# Shaping a minibinder for an Lcl C-terminal domain protein

Our target is an Lcl C-terminal domain-containing protein from Alteromonadaceae.

Here is the target sequence: MLNTALLCVVGFVSAVNAQQFCLSTAPISAPEENFLTLDNGQLLHLSTNLIWMRCAIGQEWVGESCTGEAEPYTWKQALELSVGYQFNASSNWRLPNIKELSSITERSCTRPSINTDLFPATPPDDFWTSTPSLTDAERAWVVAFFNSSNSIKEKSRTVFVRLVRTALPAERDID

And here is our starting minibinder: VEKYTADELIILFNQLVYENDKDIHLDDLKEFMEKNFKGIDLDGDEKKDLTPEILEKFKKKFIE

Modelled complex:
Amino acid sequence: MLNTALLCVVGFVSAVNAQQFCLSTAPISAPEENFLTLDNGQLLHLSTNLIWMRCAIGQEWVGESCTGEAEPYTWKQALELSVGYQFNASSNWRLPNIKELSSITERSCTRPSINTDLFPATPPDDFWTSTPSLTDAERAWVVAFFNSSNSIKEKSRTVFVRLVRTALPAERDID
Amino acid sequence: VEKYTADELIILFNQLVYENDKDIHLDDLKEFMEKNFKGIDLDGDEKKDLTPEILEKFKKKFIE
């Protein structure tokens, strides 16, 4: 019984090594009331009219959680990934720009700096944006979900990816 | 003098950067903390003094 229960728990608690820390006196930057849960691991961000995948690319939405390992990509691979990417009968998924990705950070938290009830099992690590560096052609912007910081990284590095799409008008009218 | 853990300092400094429409690289934040908080362990729970001097150094480096 313990071995069977431990196998199930281990499969869903892979992030136990580094616990998220949230400072209760810091302002909430991505309040949960601004998100509407959609079917099949999607969230509508009401203030931006963006629809987010709840799981990082490489993970799978199963049983209201994100399972498996997130997969890192080079910047070119991340941009190419969104071309023709099909998820939930939508094909307008894309790499977010730096402002879009920053809008889902929860700056009152670290490790990861995101609401993990909305975005379960998010790696506390760098995620690509589609925003290139204006000062270094070999680099592009990431958001570090360790603490919501921004930086530029070499495009040849592999970091994680979360895709986004602009909500269609009919999708924004979900009250 | 207000005292904070490394995790609390990370959040407080990042809030200050955000409130002023600035960007900070995580490595630069870590380097600043290691230089200005003697003996800090970024993975530890020890509280460190956030003095007005340290705060002004931060503002001059990352906010100005």

Nothing here is measured in a lab: every structure and every effect is a computer prediction.

## 1. His25→Met

We begin in a binder loop with His25→Met, which leaves predicted binding about the same. A flexible, hydrophobic chain replaces a polar ring, but neither version can be placed reliably on the target, so we have no contacts to compare. The starting design remains our parent sequence, the one we build on.

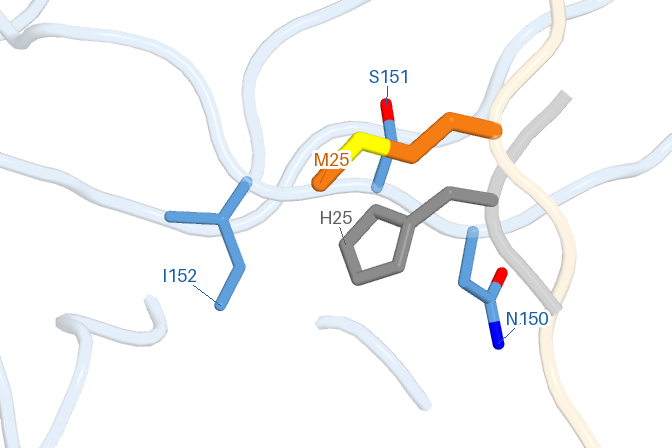
His25→Met near target Asn150, Ser151 and Ile152, with the old side chain gray, the new one orange and target residues blue. Here and below, any dashes link polar atoms that lie close in one sampled model; the description keeps to bonds found in a majority of the models.

## 2. Asn14→Leu + Ile24→Ala

With Asn14→Leu + Ile24→Ala, the candidate is predicted to bind more weakly. The binder's first helix loses a polar amide, and its loop loses hydrophobic bulk. Docking is uncertain before and after, so contacts cannot tell us why. We keep neither mutation.

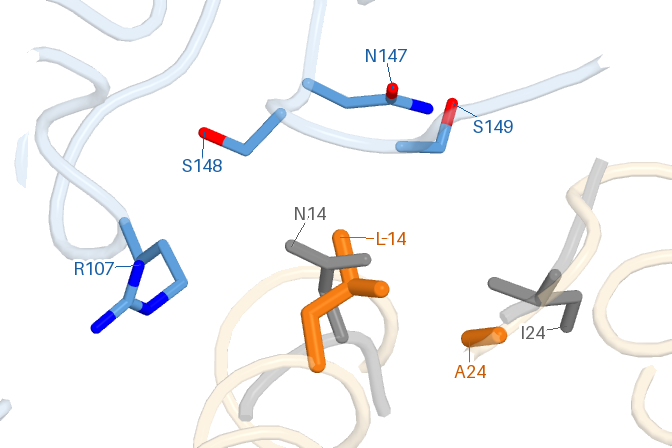
Asn14→Leu + Ile24→Ala, with target Arg107, Asn147 and Ser149.

## 3. Tyr18→Trp

Tyr18→Trp makes little difference to predicted binding. The first helix gets a larger aromatic group, yet the binder still finds no dependable position. Tyrosine stays.

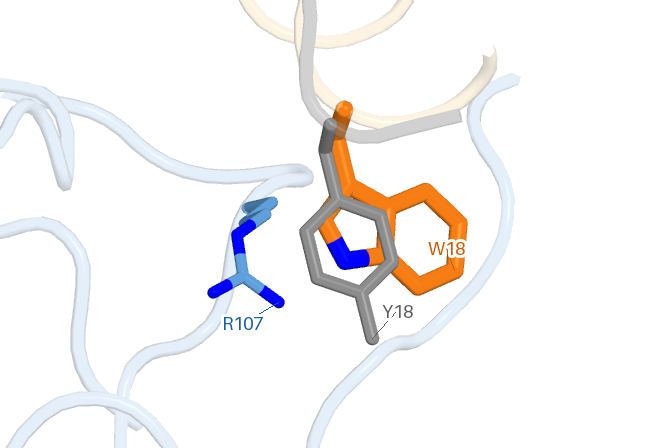
Tyr18→Trp beside target Arg107.

## 4. Asn14→Thr + Asp23→Ser

Now take Asn14→Thr + Asp23→Ser, which is predicted to improve binding. We have an interface to read: Thr14, in the first helix, hydrogen-bonds to target Asn147, while Ser23, in the loop, just grazes target Asn150. The threonine hydroxyl may help seat the helix, or removing the loop's negative charge may matter; we cannot separate the two. This becomes the parent sequence.

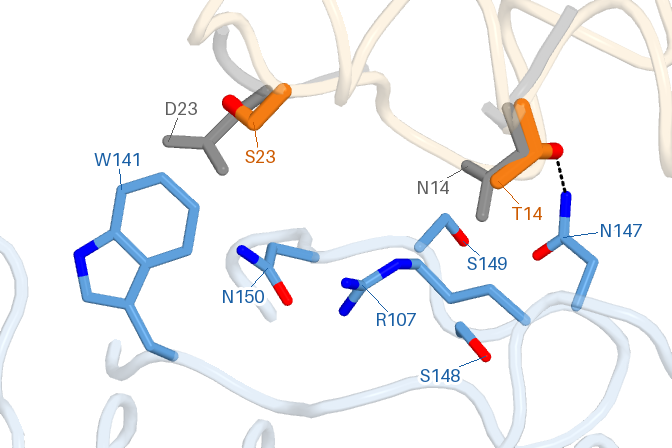
Asn14→Thr + Asp23→Ser, with target Arg107, Asn147 and Asn150.

## 5. Leu26→Met

In the binder's second helix, Leu26→Met is predicted to impair binding. Leucine rests against target Ala144 and Phe146, and with methionine the binder's placement becomes uncertain. Both side chains are hydrophobic, so perhaps the branched one fits this patch better. We leave the parent sequence alone.

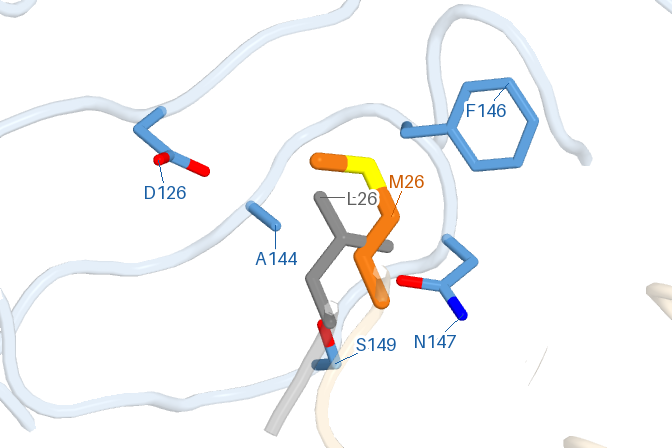
Leu26→Met near target Asp126, Ala144 and Phe146.

## 6. Lys30→Phe

One turn along that helix, Lys30→Phe has no clear effect on predicted binding. Lysine has no consistent partner, whereas phenylalanine meets the ring of target Phe146. Meanwhile, binder Ile10 loses its contact with that ring, and binder Asp27 loses its salt bridge to target Lys153. The gain and losses plausibly cancel, and we retain lysine.

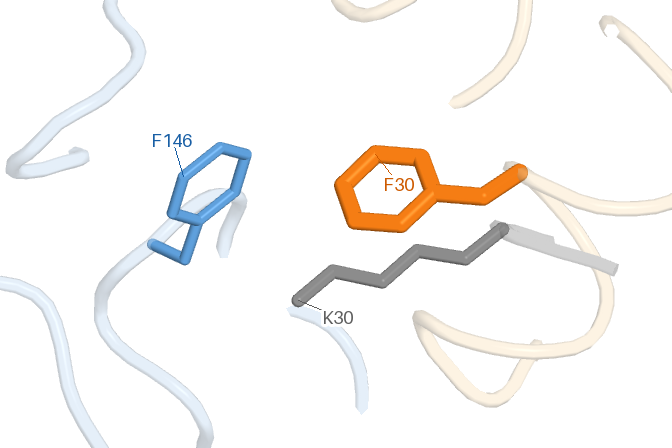
Lys30→Phe beside target Phe146.

## 7. Ile11→Val + Lys30→Tyr

The candidate carrying Ile11→Val + Lys30→Tyr is predicted to bind more weakly. In the parent sequence, Ile11 reaches from the first helix into a cluster of target residues: Phe21, Leu23, Ser108, Cys109 and Thr110. Binder Lys30 has no lasting contact. After the mutations, we get no reliable docking. Valine, one carbon smaller, may underfill that site, though the bulky tyrosine could also be responsible. We drop both.

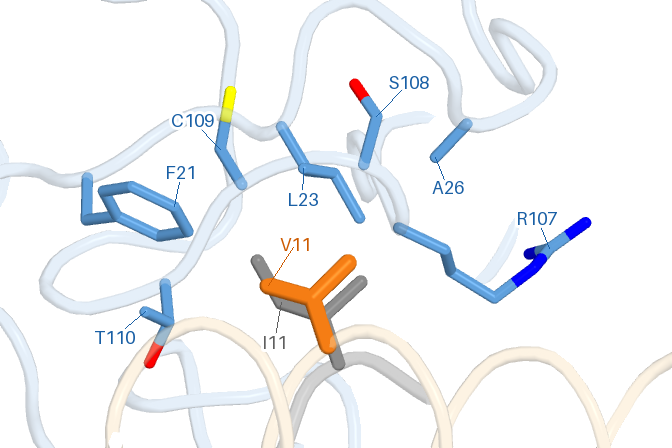
Ile11→Val among target Phe21, Leu23, Ser108, Cys109 and Thr110.

## 8. His25→Pro + Asp27→Glu

Together, His25→Pro + Asp27→Glu are predicted to boost binding. The loop histidine lies against target Trp141 and Ser151; proline keeps only Ser151. In the second helix, glutamate preserves aspartate's salt bridge to target Lys153.

Notice that neither position gains a partner. Proline may stiffen the loop in a useful shape, or the longer acid may reach the lysine more comfortably. Both enter the parent sequence.

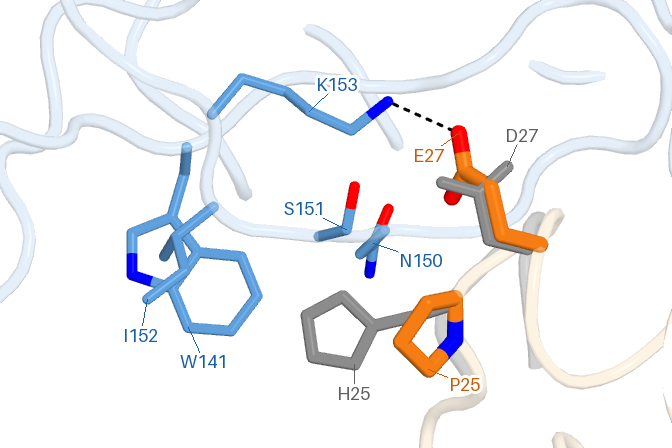
His25→Pro + Asp27→Glu, with target Trp141, Ser151 and Lys153.

## 9. Val17→Ala

Back in the first helix, Val17→Ala gives a candidate predicted to bind more tightly. Neither side chain consistently touches the target, so look at the neighbours. Binder Ser23 now nestles against target Asn150 and hydrogen-bonds to its backbone. Binder Gln15 exchanges a hydrogen bond to the backbone of target Arg107 for contact with target Pro27, and the backbone of binder Leu26 loses its bond to target Ser149.

Alanine is small and favors helices, so it may let the binder settle differently. We carry it forward.

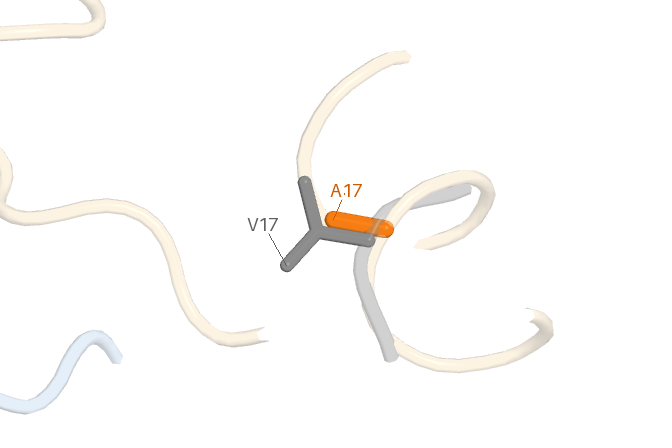
Val17→Ala, with no target residue near enough to draw.

## 10. Thr14→Ser

Thr14→Ser is predicted to diminish binding sharply. Serine keeps the hydrogen bond to target Asn147, but binder Ile10 comes away from that residue, and binder Gln15 from target Pro27. All we have removed is a methyl group, which suggests that threonine's shape helps position the first helix. Threonine stays.

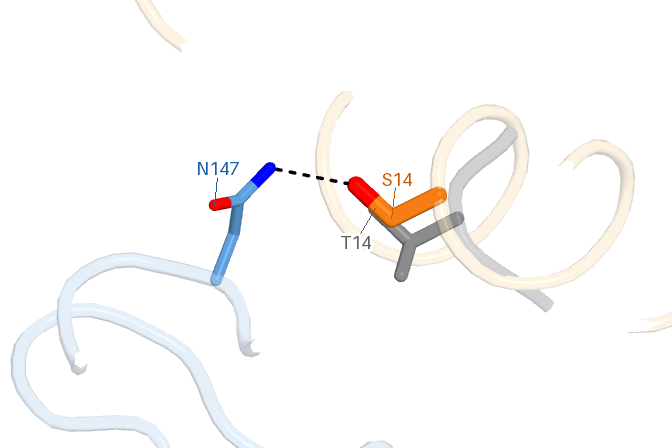
Thr14→Ser beside target Asn147.

## 11. Lys30→Phe

On the current parent sequence, Lys30→Phe is predicted to impair binding severely. Here Lys30 already lies against target Phe146. Phenylalanine takes over that contact, and binder Ile10 again loses its hold on the same ring. Why was this mutation neutral earlier? One reading is that it then added a contact to offset its cost, and now adds none. We keep lysine.

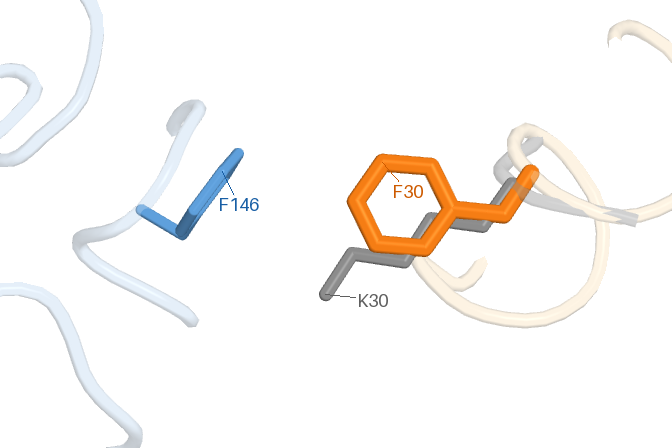
Lys30→Phe next to target Phe146.

## 12. Asp7→Trp + Ile11→Asp

With Asp7→Trp + Ile11→Asp, both in the first helix, the candidate is predicted to bind far more weakly. Binder Asp7 normally touches target Phe21 and forms a salt bridge with target Arg111, while binder Ile11 fills the site beside target Phe21 and Leu23. The candidate has no trustworthy placement. Removing a charge partner and putting a charge on a hydrophobic patch could each be costly. We discard the pair.

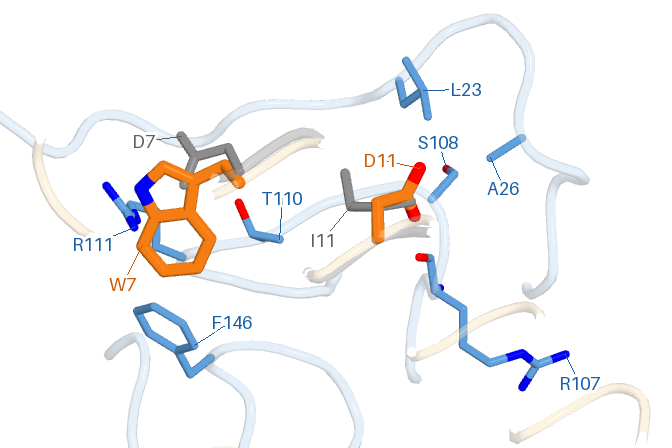
Asp7→Trp + Ile11→Asp, overlaid on the earlier design's pose, with target Leu23, Thr110 and Arg111.

## 13. Asp7→Gln + Thr14→Leu

Next comes Asp7→Gln + Thr14→Leu, predicted to diminish binding greatly. Glutamine lacks the charge that pairs with target Arg111, and leucine lacks the hydroxyl that bonds to target Asn147. Docking becomes uncertain, and either loss might explain it. The parent sequence stands.

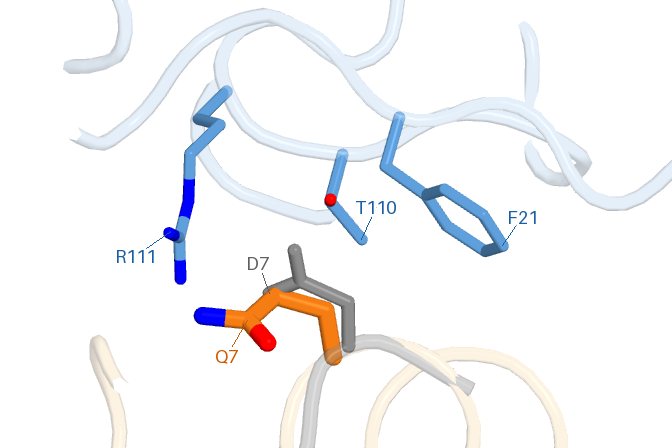
Asp7→Gln, overlaid on the earlier design's pose, with target Phe21, Thr110 and Arg111.

## 14. Asp7→Gln + Gln15→Asn

For Asp7→Gln + Gln15→Asn, the prediction is much weaker binding. Binder Gln7 touches target Phe21 and Arg111, with a hydrogen bond to the arginine replacing the salt bridge. Binder position 15 swaps contact with target Pro27 for a hydrogen bond to the backbone of target Arg107.

Binder Asp43 picks up a salt bridge to target Arg111, apparently without compensating. We may suspect the lost charge at position 7, but that mutation is never tested alone. We adopt neither.

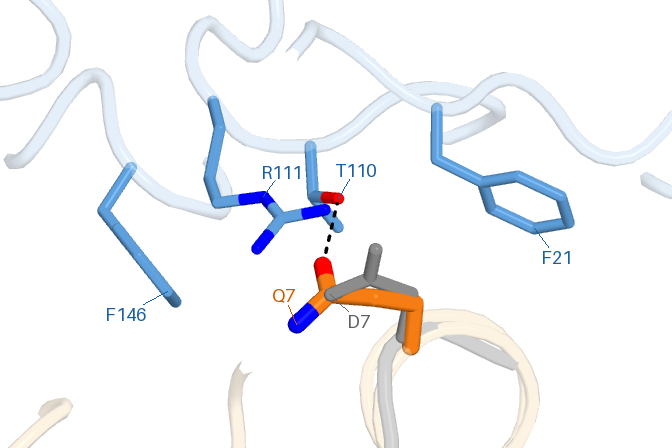
Asp7→Gln near target Phe21, Arg111 and Phe146.

## 15. Asp43→Tyr + Asp45→Lys

In a later binder loop, Asp43→Tyr + Asp45→Lys is predicted to improve binding. Neither aspartate engages the target consistently in the parent sequence. Tyr43 now leans on target Arg111 and Phe146, while Lys45 finds no regular partner. An aromatic ring suits both arginine's flat, charged end and another ring, although making the loop less negative could also help. We take both forward.

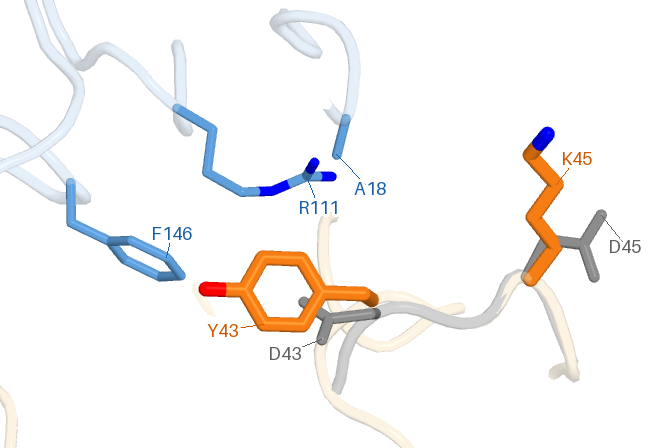
Asp43→Tyr + Asp45→Lys, with target Ala18, Arg111 and Phe146.

## 16. Leu26→Gln

Leu26→Gln, in the second helix, is predicted to boost binding. Leucine at this stage touches only target Phe146. Glutamine keeps that contact, reaches target Ala144, and hydrogen-bonds to target Asp125 and Asp126. The site seems to suit a carbon stem with a hydrogen-bond donor at its tip, which neither leucine nor methionine offers.

Elsewhere, the backbone of binder Ile24 gains hydrogen bonds to target Asn147 and Ser149, and binder Ile11 reaches target Cys22. In exchange, target Asn147 loses its contact with binder Ile10 and its bond to binder Thr14, and binder Leu12 leaves target Leu23. This is our new parent sequence.

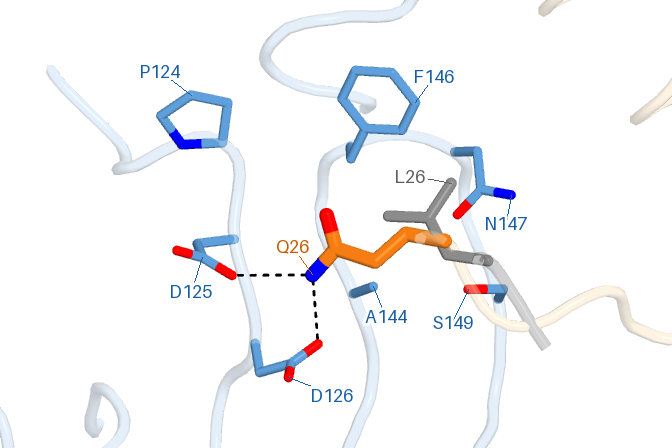
Leu26→Gln among target Asp125, Asp126, Ala144 and Phe146.

## 17. Thr14→Asn + Gln15→Arg

The candidate with Thr14→Asn + Gln15→Arg is predicted to bind more weakly. In the parent sequence, Thr14 now rests on target Arg107, and Gln15 hydrogen-bonds to that residue's backbone. Binder Asn14 instead touches target Asn147 and bonds to its backbone, while binder Arg15 lies against target Pro27. Both positions thus let go of target Arg107, which may outweigh the new contacts. We set this candidate aside.

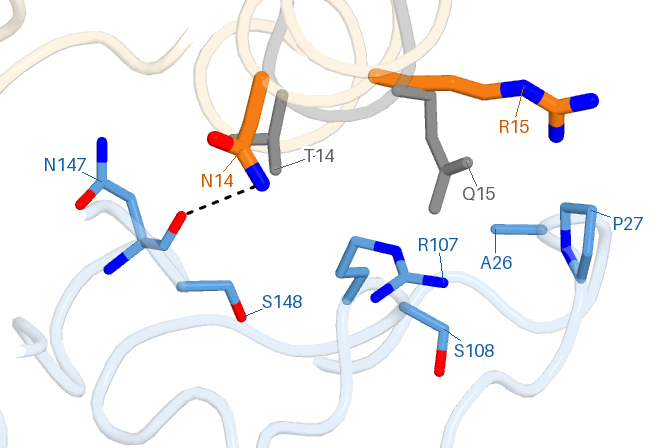
Thr14→Asn + Gln15→Arg, with target Pro27, Arg107 and Asn147.

## 18. Glu8→Val + Thr14→His

Glu8→Val + Thr14→His is predicted to impair binding heavily. In the first helix, Glu8 sits against target Phe21 and Thr14 against target Arg107; once they are replaced, no dependable arrangement emerges. Histidine may be too bulky, or valine may weaken the helix, but we have no contacts to decide. We keep the parent sequence.

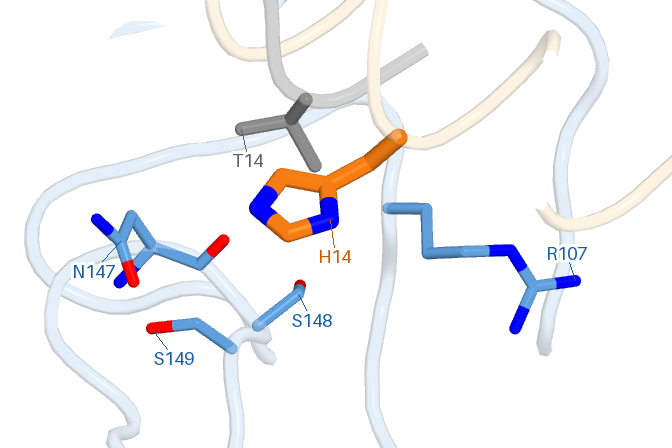
Thr14→His near target Arg107, Asn147 and Ser149.

## What this target wants

Our best design is candidate 16, predicted to bind far more tightly than the start, with a confidently modelled interface. It carries Asn14→Thr + Val17→Ala + Asp23→Ser + His25→Pro + Leu26→Gln + Asp27→Glu + Asp43→Tyr + Asp45→Lys.

Here is its sequence: VEKYTADELIILFTQLAYENDKSIPQEDLKEFMEKNFKGIDLYGKEKKDLTPEILEKFKKKFIE

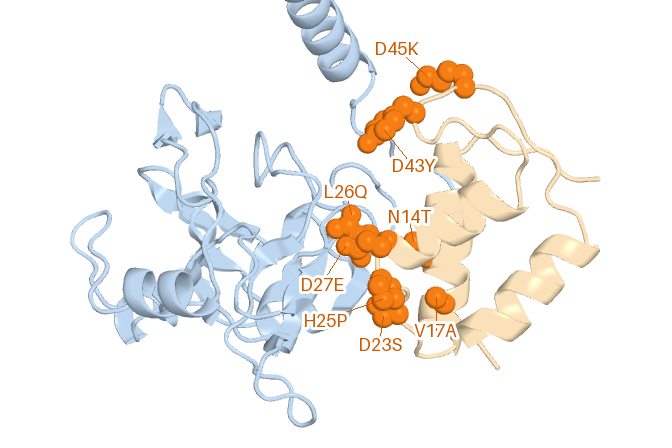
The whole final complex, with the target pale blue, the binder pale orange and side chains that differ from the start as orange spheres.

So what do the predictions favor? On the binder's first helix, they favor hydrophobic Ile11 against the target's Phe21–Leu23 and Ser108–Thr110 loops, and acidic Asp7 facing target Arg111. Compact, branched Thr14 and the hydrogen-bonding Gln15 and Tyr18 engage target Arg107, with a small alanine nearby at binder position 17.

In the following loop, they favor Ser23 bonding to the backbone of target Asn150, the Ile24 backbone bonding to target Asn147 and Ser149, and Pro25 against target Ser151. The second helix does best with Gln26 spanning a hydrophobic patch and its acidic edge, and Glu27 pairing with target Lys153, despite the like charge of target Asp126 nearby. Binder Ile10, Gln26 and Lys30 share target Phe146, while the binder's aromatic Tyr43 ends up against target Ala18 and Arg111.

The predictions argue against serine at binder position 14, methionine at 26, and phenylalanine at 30 once lysine makes contact there. From paired mutations, and so less certainly, they also discourage removing the charge at 7, shrinking or charging 11, and putting anything larger than threonine at 14.